# Nanobody variants against Cmr5

The target is the CRISPR type III-B/RAMP module-associated protein Cmr5 from Alphaproteobacteria.

Target sequence: MSPRSLDQERARHALDQIRILEQRGTPGKYVSYVKALPAAILANGLGQALATELATQDAAHKKLVEQVTDWLRQAPSSPFSQCMTPKDLLESIFQSDQRAYVWAQAEAIAYIGWLKKLAVAFLDGPASENTKAAGDGG

Starting nanobody, numbered sequentially along the chain: EVQLVESGGGLVQTGDSLRLSCAASGSSGVLDMPAWFRQAPGKQRELVARVKEDGSINYADFAKVRFTISRDTAKQTVYLQMSSLRPEDTAVYYCAVNVNLEAYWGQGTQVTVSS

The two are predicted to dock like this:
Amino acid sequence: MSPRSLDQERARHALDQIRILEQRGTPGKYVSYVKALPAAILANGLGQALATELATQDAAHKKLVEQVTDWLRQAPSSPFSQCMTPKDLLESIFQSDQRAYVWAQAEAIAYIGWLKKLAVAFLDGPASENTKAAGDGG
Amino acid sequence: EVQLVESGGGLVQTGDSLRLSCAASGSSGVLDMPAWFRQAPGKQRELVARVKEDGSINYADFAKVRFTISRDTAKQTVYLQMSSLRPEDTAVYYCAVNVNLEAYWGQGTQVTVSS
């Protein structure tokens, strides 16, 4: 079995998500938020970091948390496949044993690493995080 | 306000087919990410099928071959076509939707499969 296959699956899922944003418009400061999320997870833990993302009404935060949730619930061997929403995921993480929590945090960091790289490459380019925010060249 | 009403459940025999419907009310996009779950007596609720934001479908292993989720957005209705039903498919079936990161659930419809 190849560890590359799992990492390629993360990258493919992340690319699909970034291509959707490229085509349909990138919410506000999405690129800035995806760049910051790994450090927030390392500093505060996955549960608190995701809860903070959900506490806002910001479309970019909501999109980011939804992307992470979608990967975590469909990733191979995930204990979270039954989650309907990010709130369901948080509840499951808070109720999970340490093994499932550690898996979820490591997997989220690996996945967000791909989201970050691809967001910079396809959405941000050499410019600031605010490129394409309006989806119409504003 | 999002409201979901399931219908189409009933008592059927092993091998039969059954089509469940879920009528949704609410704003546009209410059926962007619908799902079906089921709960058998004494068991935890489990996924049957969901439609993801990109339109792809995630089926539970037991459902991949025998069940099909579909939707008619003009009628604001989601369907679960079940075929080759077995006694272990006996459960209350629930429709659910994800709207703005909130889950909304129907009251459920009973499916009973006799041997």

All structures and binding effects here are computed predictions, not measurements.

## 1. E102D

The nanobody's E102, in CDR3, lies against target K87 and forms a salt bridge with it. Following E102D, this binder is predicted to bind the target about as tightly as the running best, which is still the starting design. D102 keeps the salt bridge but no longer packs against the lysine, suggesting that the extra carbon of glutamate adds little. The replacement is not carried forward.

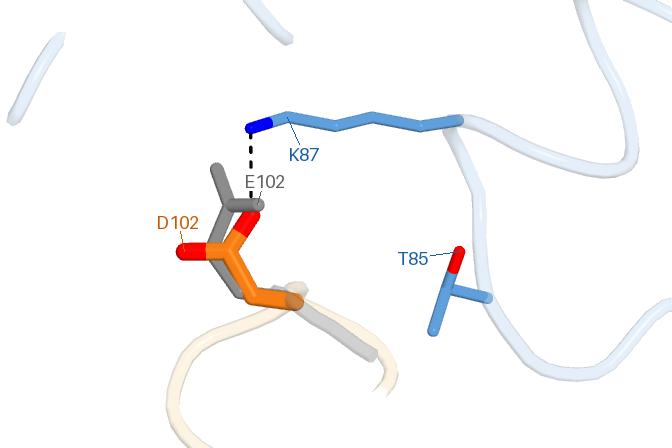
E102D beside target T85 and K87, with the old side chain in gray, the new one in orange and target residues in blue. Dashes in these pictures mark polar contacts in a single prediction; a bond that most other predictions lack is treated as absent in the text.

## 2. M33W + R50Y + D54N + N98D

In CDR1, M33 grazes target E66 and M84. In CDR2, R50 hydrogen-bonds to the backbone of target S81 and C83 and rests against R73 despite their like charges, while D54 brushes target I20. N98 in CDR3 contacts target T85.

The set is evaluated for its predicted effect on binding, and the call is strongly unfavorable. The variant cannot be placed reliably on the target and is dropped. Tyrosine is unlikely to reproduce the arginine's backbone hydrogen bonds, but any of the four replacements could contribute.

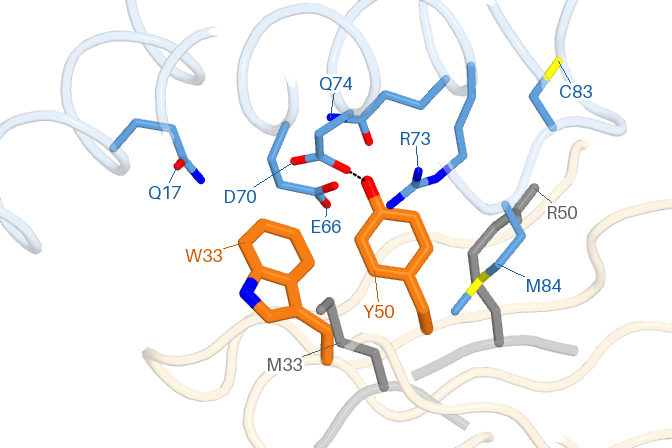
R50Y and M33W with target Q17, E66, D70, R73, Q74, C83 and M84.

## 3. V97K

V97, at the base of CDR3, makes only marginal contact with target M84. Incorporating V97K is expected to reduce affinity sharply, and it is not kept. No dependable binding mode emerges. So slight a contact does not explain the loss; the compact valine may instead support the loop in a way that a long, charged lysine cannot.

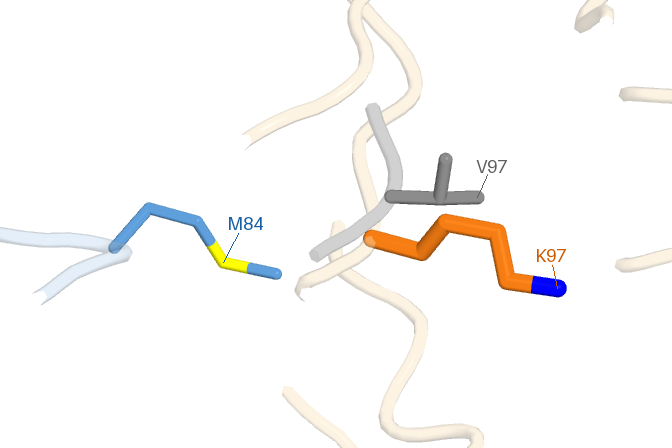
V97K near target M84.

## 4. K52L

K52 in CDR2 forms a salt bridge with target D70 and a hydrogen bond with Q74. Following K52L, this binder is predicted to bind less tightly, so the starting design stays. The modelled complex becomes uncertain. Leucine has no side-chain group that can hydrogen-bond, which probably leaves these two polar target residues without a partner.

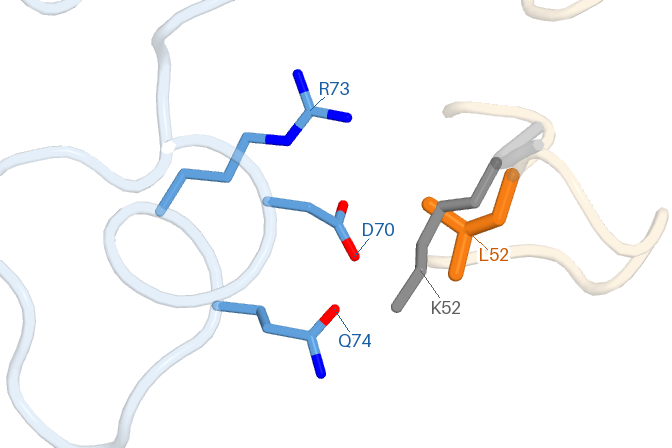
K52L laid onto the earlier design's pose, with target D70, R73 and Q74.

## 5. M33R + A35Y + N98Q + E102D

On the CDR1 side, M33 lightly touches target E66 and M84, and A35 sits against M84. In CDR3, N98 meets target T85 and E102 pairs with K87.

The computed call on this combination is unfavorable, and it is set aside. Its position on the target is unresolved. E102D is about neutral alone, which points toward the other three replacements. A tyrosine in place of the small A35 could crowd target M84, though this variant does not isolate that effect.

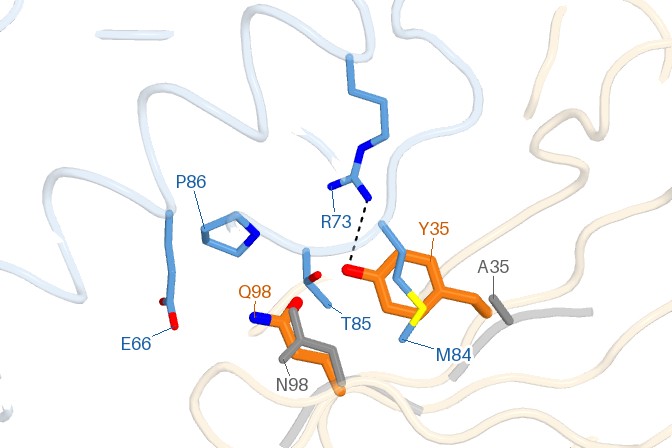
N98Q and A35Y with target E66, R73, M84, T85 and P86.

## 6. R50K + A96I + V97A + L101N

R50 bonds to the backbone of target S81 and C83. In CDR3, A96 rests against target M84, V97 just reaches it, and L101 lies across target K62, E66 and P86.

Incorporating these four is predicted to reduce affinity greatly, and none is retained. No trustworthy complex is obtained. Lysine keeps the charge of R50 without its forked hydrogen-bonding group, and asparagine gives up the nonpolar surface of L101. Either could matter, as could the altered shapes beside target M84.

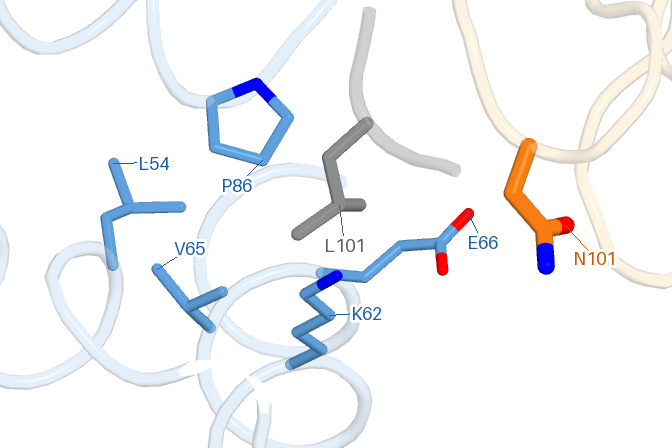
L101N laid onto the earlier design's pose, with target L54, K62, V65, E66 and P86.

## 7. A35G + E53K + A96L + L101V

A35 and A96 both contact target M84, and L101 covers target K62, E66 and P86. E53 in CDR2 forms a salt bridge with target K63 but also sits near the like charge of E66.

Following these replacements, the binder is expected to bind far less tightly, and the variant is discarded. It has no well-defined place on the target. Three nonpolar contacts change size while a charge is reversed, so the cause cannot be singled out.

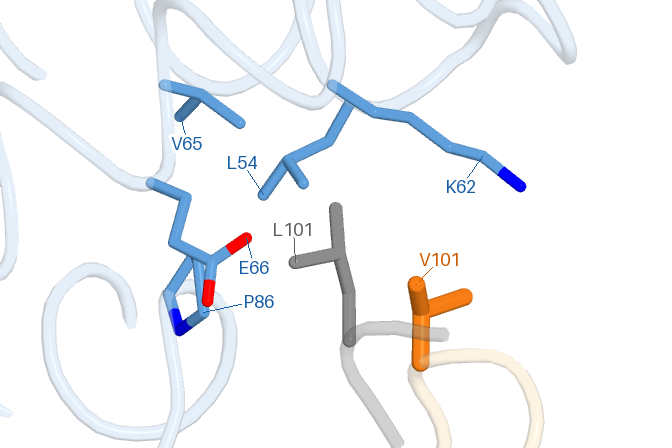
L101V laid onto the earlier design's pose, with target L54, K62, V65, E66 and P86.

## 8. V97M

This variant changes only V97, the CDR3 residue that skims target M84. The predicted effect of V97M on binding is strongly unfavorable, so valine stays. The model again fails to settle on a binding mode. Methionine is uncharged, so charge alone is unlikely to explain the lysine result. Both side chains are longer than valine and lack its beta branch, suggesting a constraint on shape.

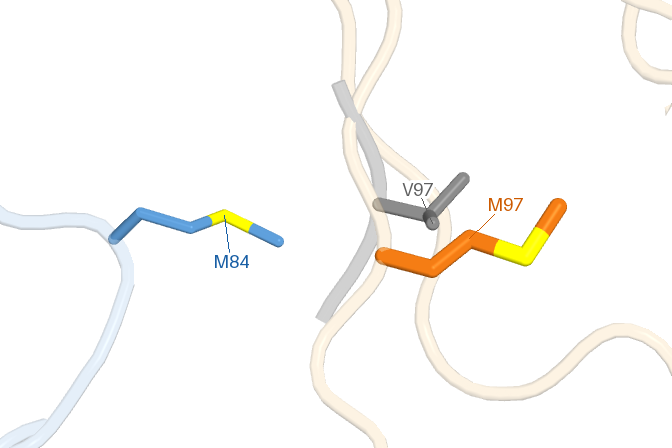
V97M near target M84.

## 9. M33L

M33 in CDR1 is at the edge of contact with target E66 and M84. Incorporating M33L is predicted to boost affinity, and this variant becomes the running best. L33 retains only a faint touch on target M84, so the contacts do not explain the gain. The shorter, less flexible leucine may simply fit better among the nanobody's own loops.

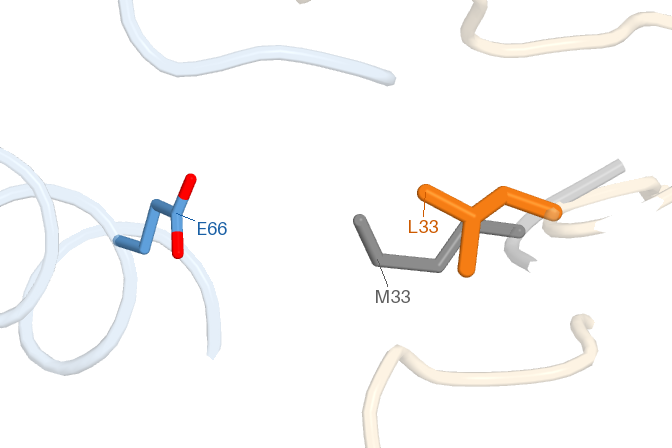
M33L near target E66.

## 10. E53L

In the running best, E53 of CDR2 sits near the like charge of target E66 and no longer shows its salt bridge to K63. Following E53L, this binder is predicted to bind more tightly, and the replacement is carried forward.

L53 nestles against target Q17, E66, Q67 and D70, and its backbone hydrogen-bonds to D70. The likely benefit is relief of charge repulsion plus new packing, since even polar side chains have carbon stems that a leucine can lean on.

Its neighbors adjust as well. The nanobody's K52 loses its salt bridge to target D70 and settles against Q74, while its D54 leaves target I20 and comes near the like charge of D16.

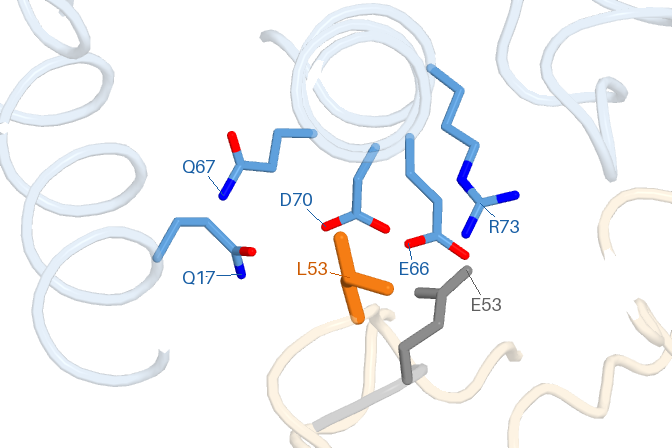
E53L with target Q17, E66, Q67, D70 and R73.

## 11. V30G

V30 in CDR1 has no consistent contact with the target. The computed call on V30G is unfavorable, and the running best stands. G30 makes no consistent contact either, so the interface offers no explanation. Glycine may make the loop more flexible and costlier to hold in its binding shape.

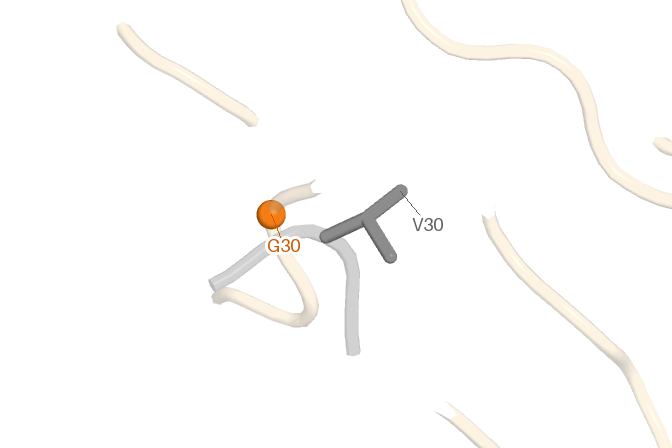
V30G, with no target residue close enough to be drawn.

## 12. R50V + D54L + A96Y + L101N

In CDR2, R50 hydrogen-bonds to the backbone of target S81 and C83, and D54 lies near target D16. In CDR3, A96 contacts target M84, and L101 contacts K62, E66 and P86.

Incorporating this set is expected to reduce affinity severely, so it is left behind. The variant's placement is unreliable. Any benefit from removing the acid at binder position 54 may be outweighed by lost hydrogen bonds at 50, crowding at 96 or lost packing at 101.

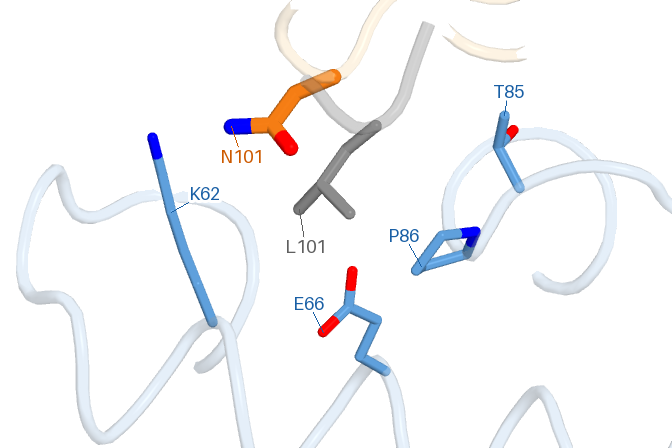
L101N laid onto the earlier design's pose, with target K62, E66, T85 and P86.

## 13. N58V

N58 in CDR2 makes glancing contact with target Q74. Following N58V, this binder is predicted to bind less tightly, and asparagine is retained. V58 touches Q74 just as lightly, leaving the cause unclear. A polar amide may suit this edge of the interface better than a branched hydrocarbon.

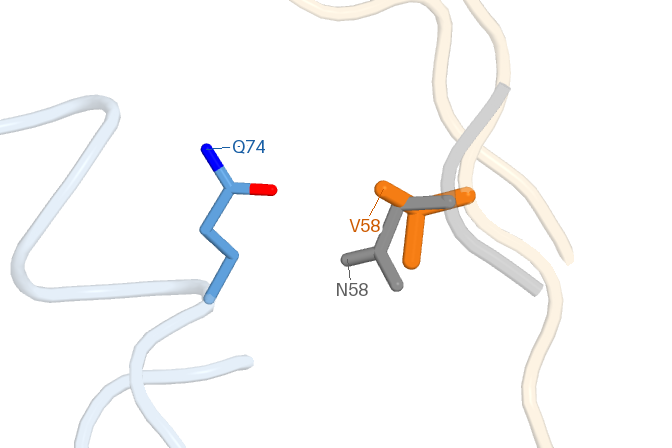
N58V beside target Q74.

## 14. K52S + D54T + N98F + N100D

In CDR2, K52 lies against target Q74 and hydrogen-bonds to it, while D54 is near the like charge of target D16. In CDR3, N98 bonds to the backbone of target M84 and contacts T85, and N100 has no steady partner on the target.

The four are evaluated together, and the predicted call is favorable. This variant is the new running best.

S52 preserves the hydrogen bond to target Q74, and T54 fits against target H13 and D16 without a charge conflict. F98 trades the backbone bond for a broad contact with target E66, M84, T85 and P86. D100 gains a salt bridge to target K62. Backbone hydrogen bonds also appear between the nanobody's L47 and target Q82, and between its L53 and target Q17. Each replacement plausibly helps, but none can be credited separately.

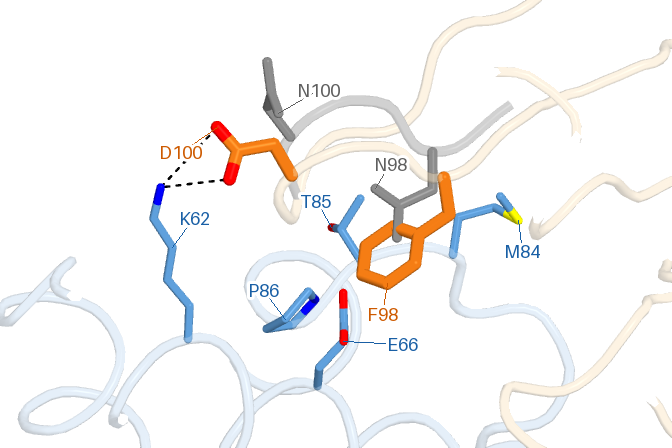
N98F and N100D with target K62, E66, M84, T85 and P86.

## 15. L53N + V97T + L101I + A103D

L53 lies among target Q17, E66, Q67 and D70, with backbone hydrogen bonds to Q17 and D70. In CDR3, L101 contacts target K62, V65, E66 and P86, while A103 rests on target M84 and V97 grazes it.

Incorporating these replacements is predicted to reduce affinity steeply, and they are not adopted. No convincing complex forms in the model. Three nonpolar residues become polar, including a new charge beside target M84. That could undermine the packing, although the individual effects are unknown.

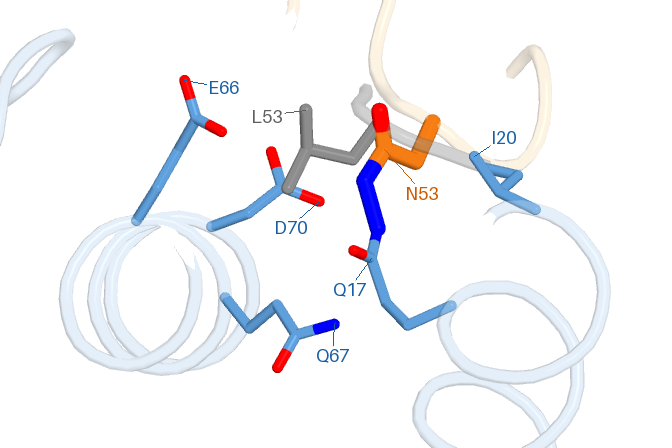
L53N with target Q17, I20, E66, Q67 and D70.

## 16. F98Y

The ring of F98 in CDR3 spans target E66, M84, T85 and P86. Following F98Y, this binder is expected to bind more tightly, and it becomes the running best. Y98 keeps those contacts and adds a hydrogen bond to E66, although the backbone bond from the nanobody's L47 to target Q82 is lost. Tyrosine probably suits this spot because it offers a ring to the nonpolar surface and a hydroxyl to the adjoining acid.

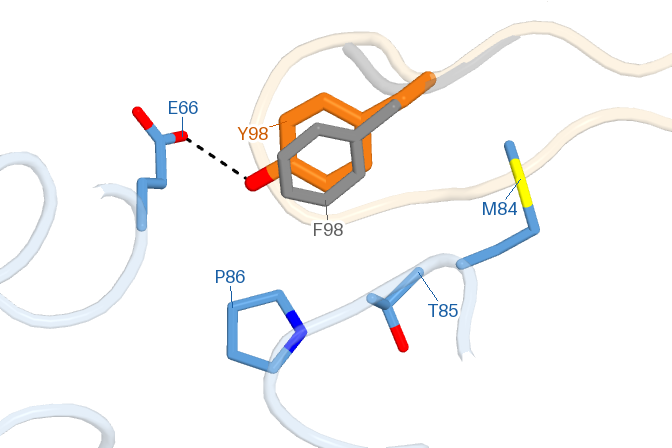
F98Y with target E66, M84, T85 and P86.

## 17. S52P

S52 in CDR2 now hydrogen-bonds to both target D70 and Q74. The computed call on S52P is unfavorable, so serine stays.

P52 only brushes target D70, R73 and Q74, and the neighboring L53 loses its backbone bond to target Q17 and its contact with Q67. New interactions, from binder A35 to target M84 and from binder T54 to target D16, apparently do not compensate. Like leucine, proline has no hydrogen-bonding side chain, and its ring may also distort the loop.

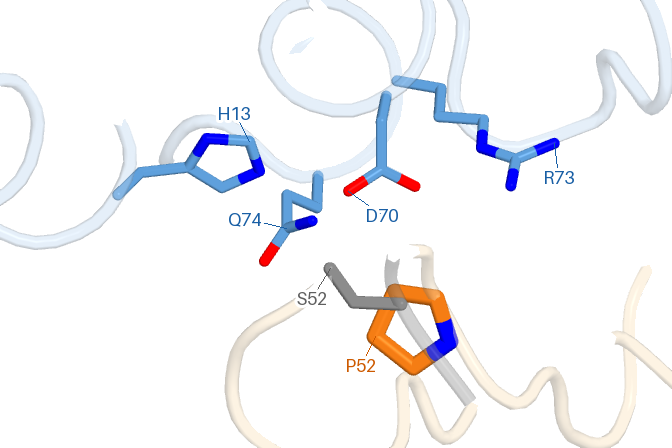
S52P with target H13, D70, R73 and Q74.

## The best design and what the target wants

The best design overall is variant 16, which carries M33L + K52S + E53L + D54T + N98Y + N100D relative to the start. It is predicted to bind far better than the starting nanobody, and its interface is modelled with confidence.

Final sequence: EVQLVESGGGLVQTGDSLRLSCAASGSSGVLDLPAWFRQAPGKQRELVARVSLTGSINYADFAKVRFTISRDTAKQTVYLQMSSLRPEDTAVYYCAVYVDLEAYWGQGTQVTVSS

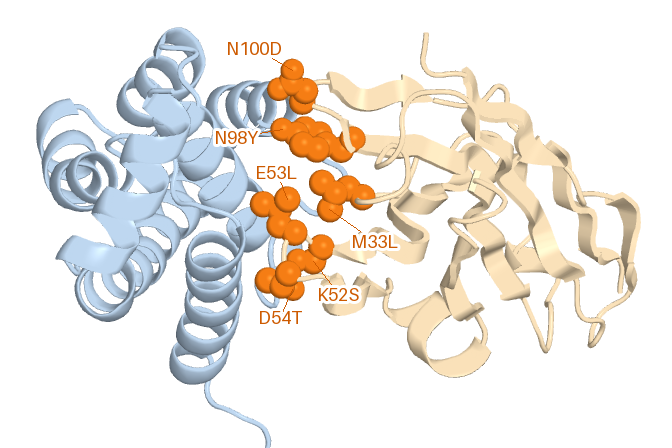
The whole final complex, with the target in pale blue, the binder in pale orange and side chains that differ from the start as orange spheres.

On the target's loop from S81 to T85, the predictions favor a nonpolar cradle for M84, supplied by the nanobody's F37, A96, Y98, A103 and W105. The binder's R50 hydrogen-bonds to this loop's backbone. Every variant that changes R50, A96 or L101 fares much worse, though always with other replacements present.

Along the target's helices, CDR2 does best with a hydrogen-bonding side chain at 52 for target D70 and Q74, and a leucine at 53 against target Q17, E66, Q67 and D70. A neutral threonine at 54 fits beside target H13 and D16. In CDR3, the favored design has tyrosine at 98 to reach target E66, an acid at 100 for target K62, and leucine at 101 against target L54, K62 and P86.

The predictions also favor leucine at binder position 33 and keeping V30, V97 and N58, even though these residues make little or no contact. They argue against longer side chains at 97 and against leucine or proline at 52. More tentatively, avoid acids facing target D16 or E66, and bulk or charge in place of the small alanines around target M84.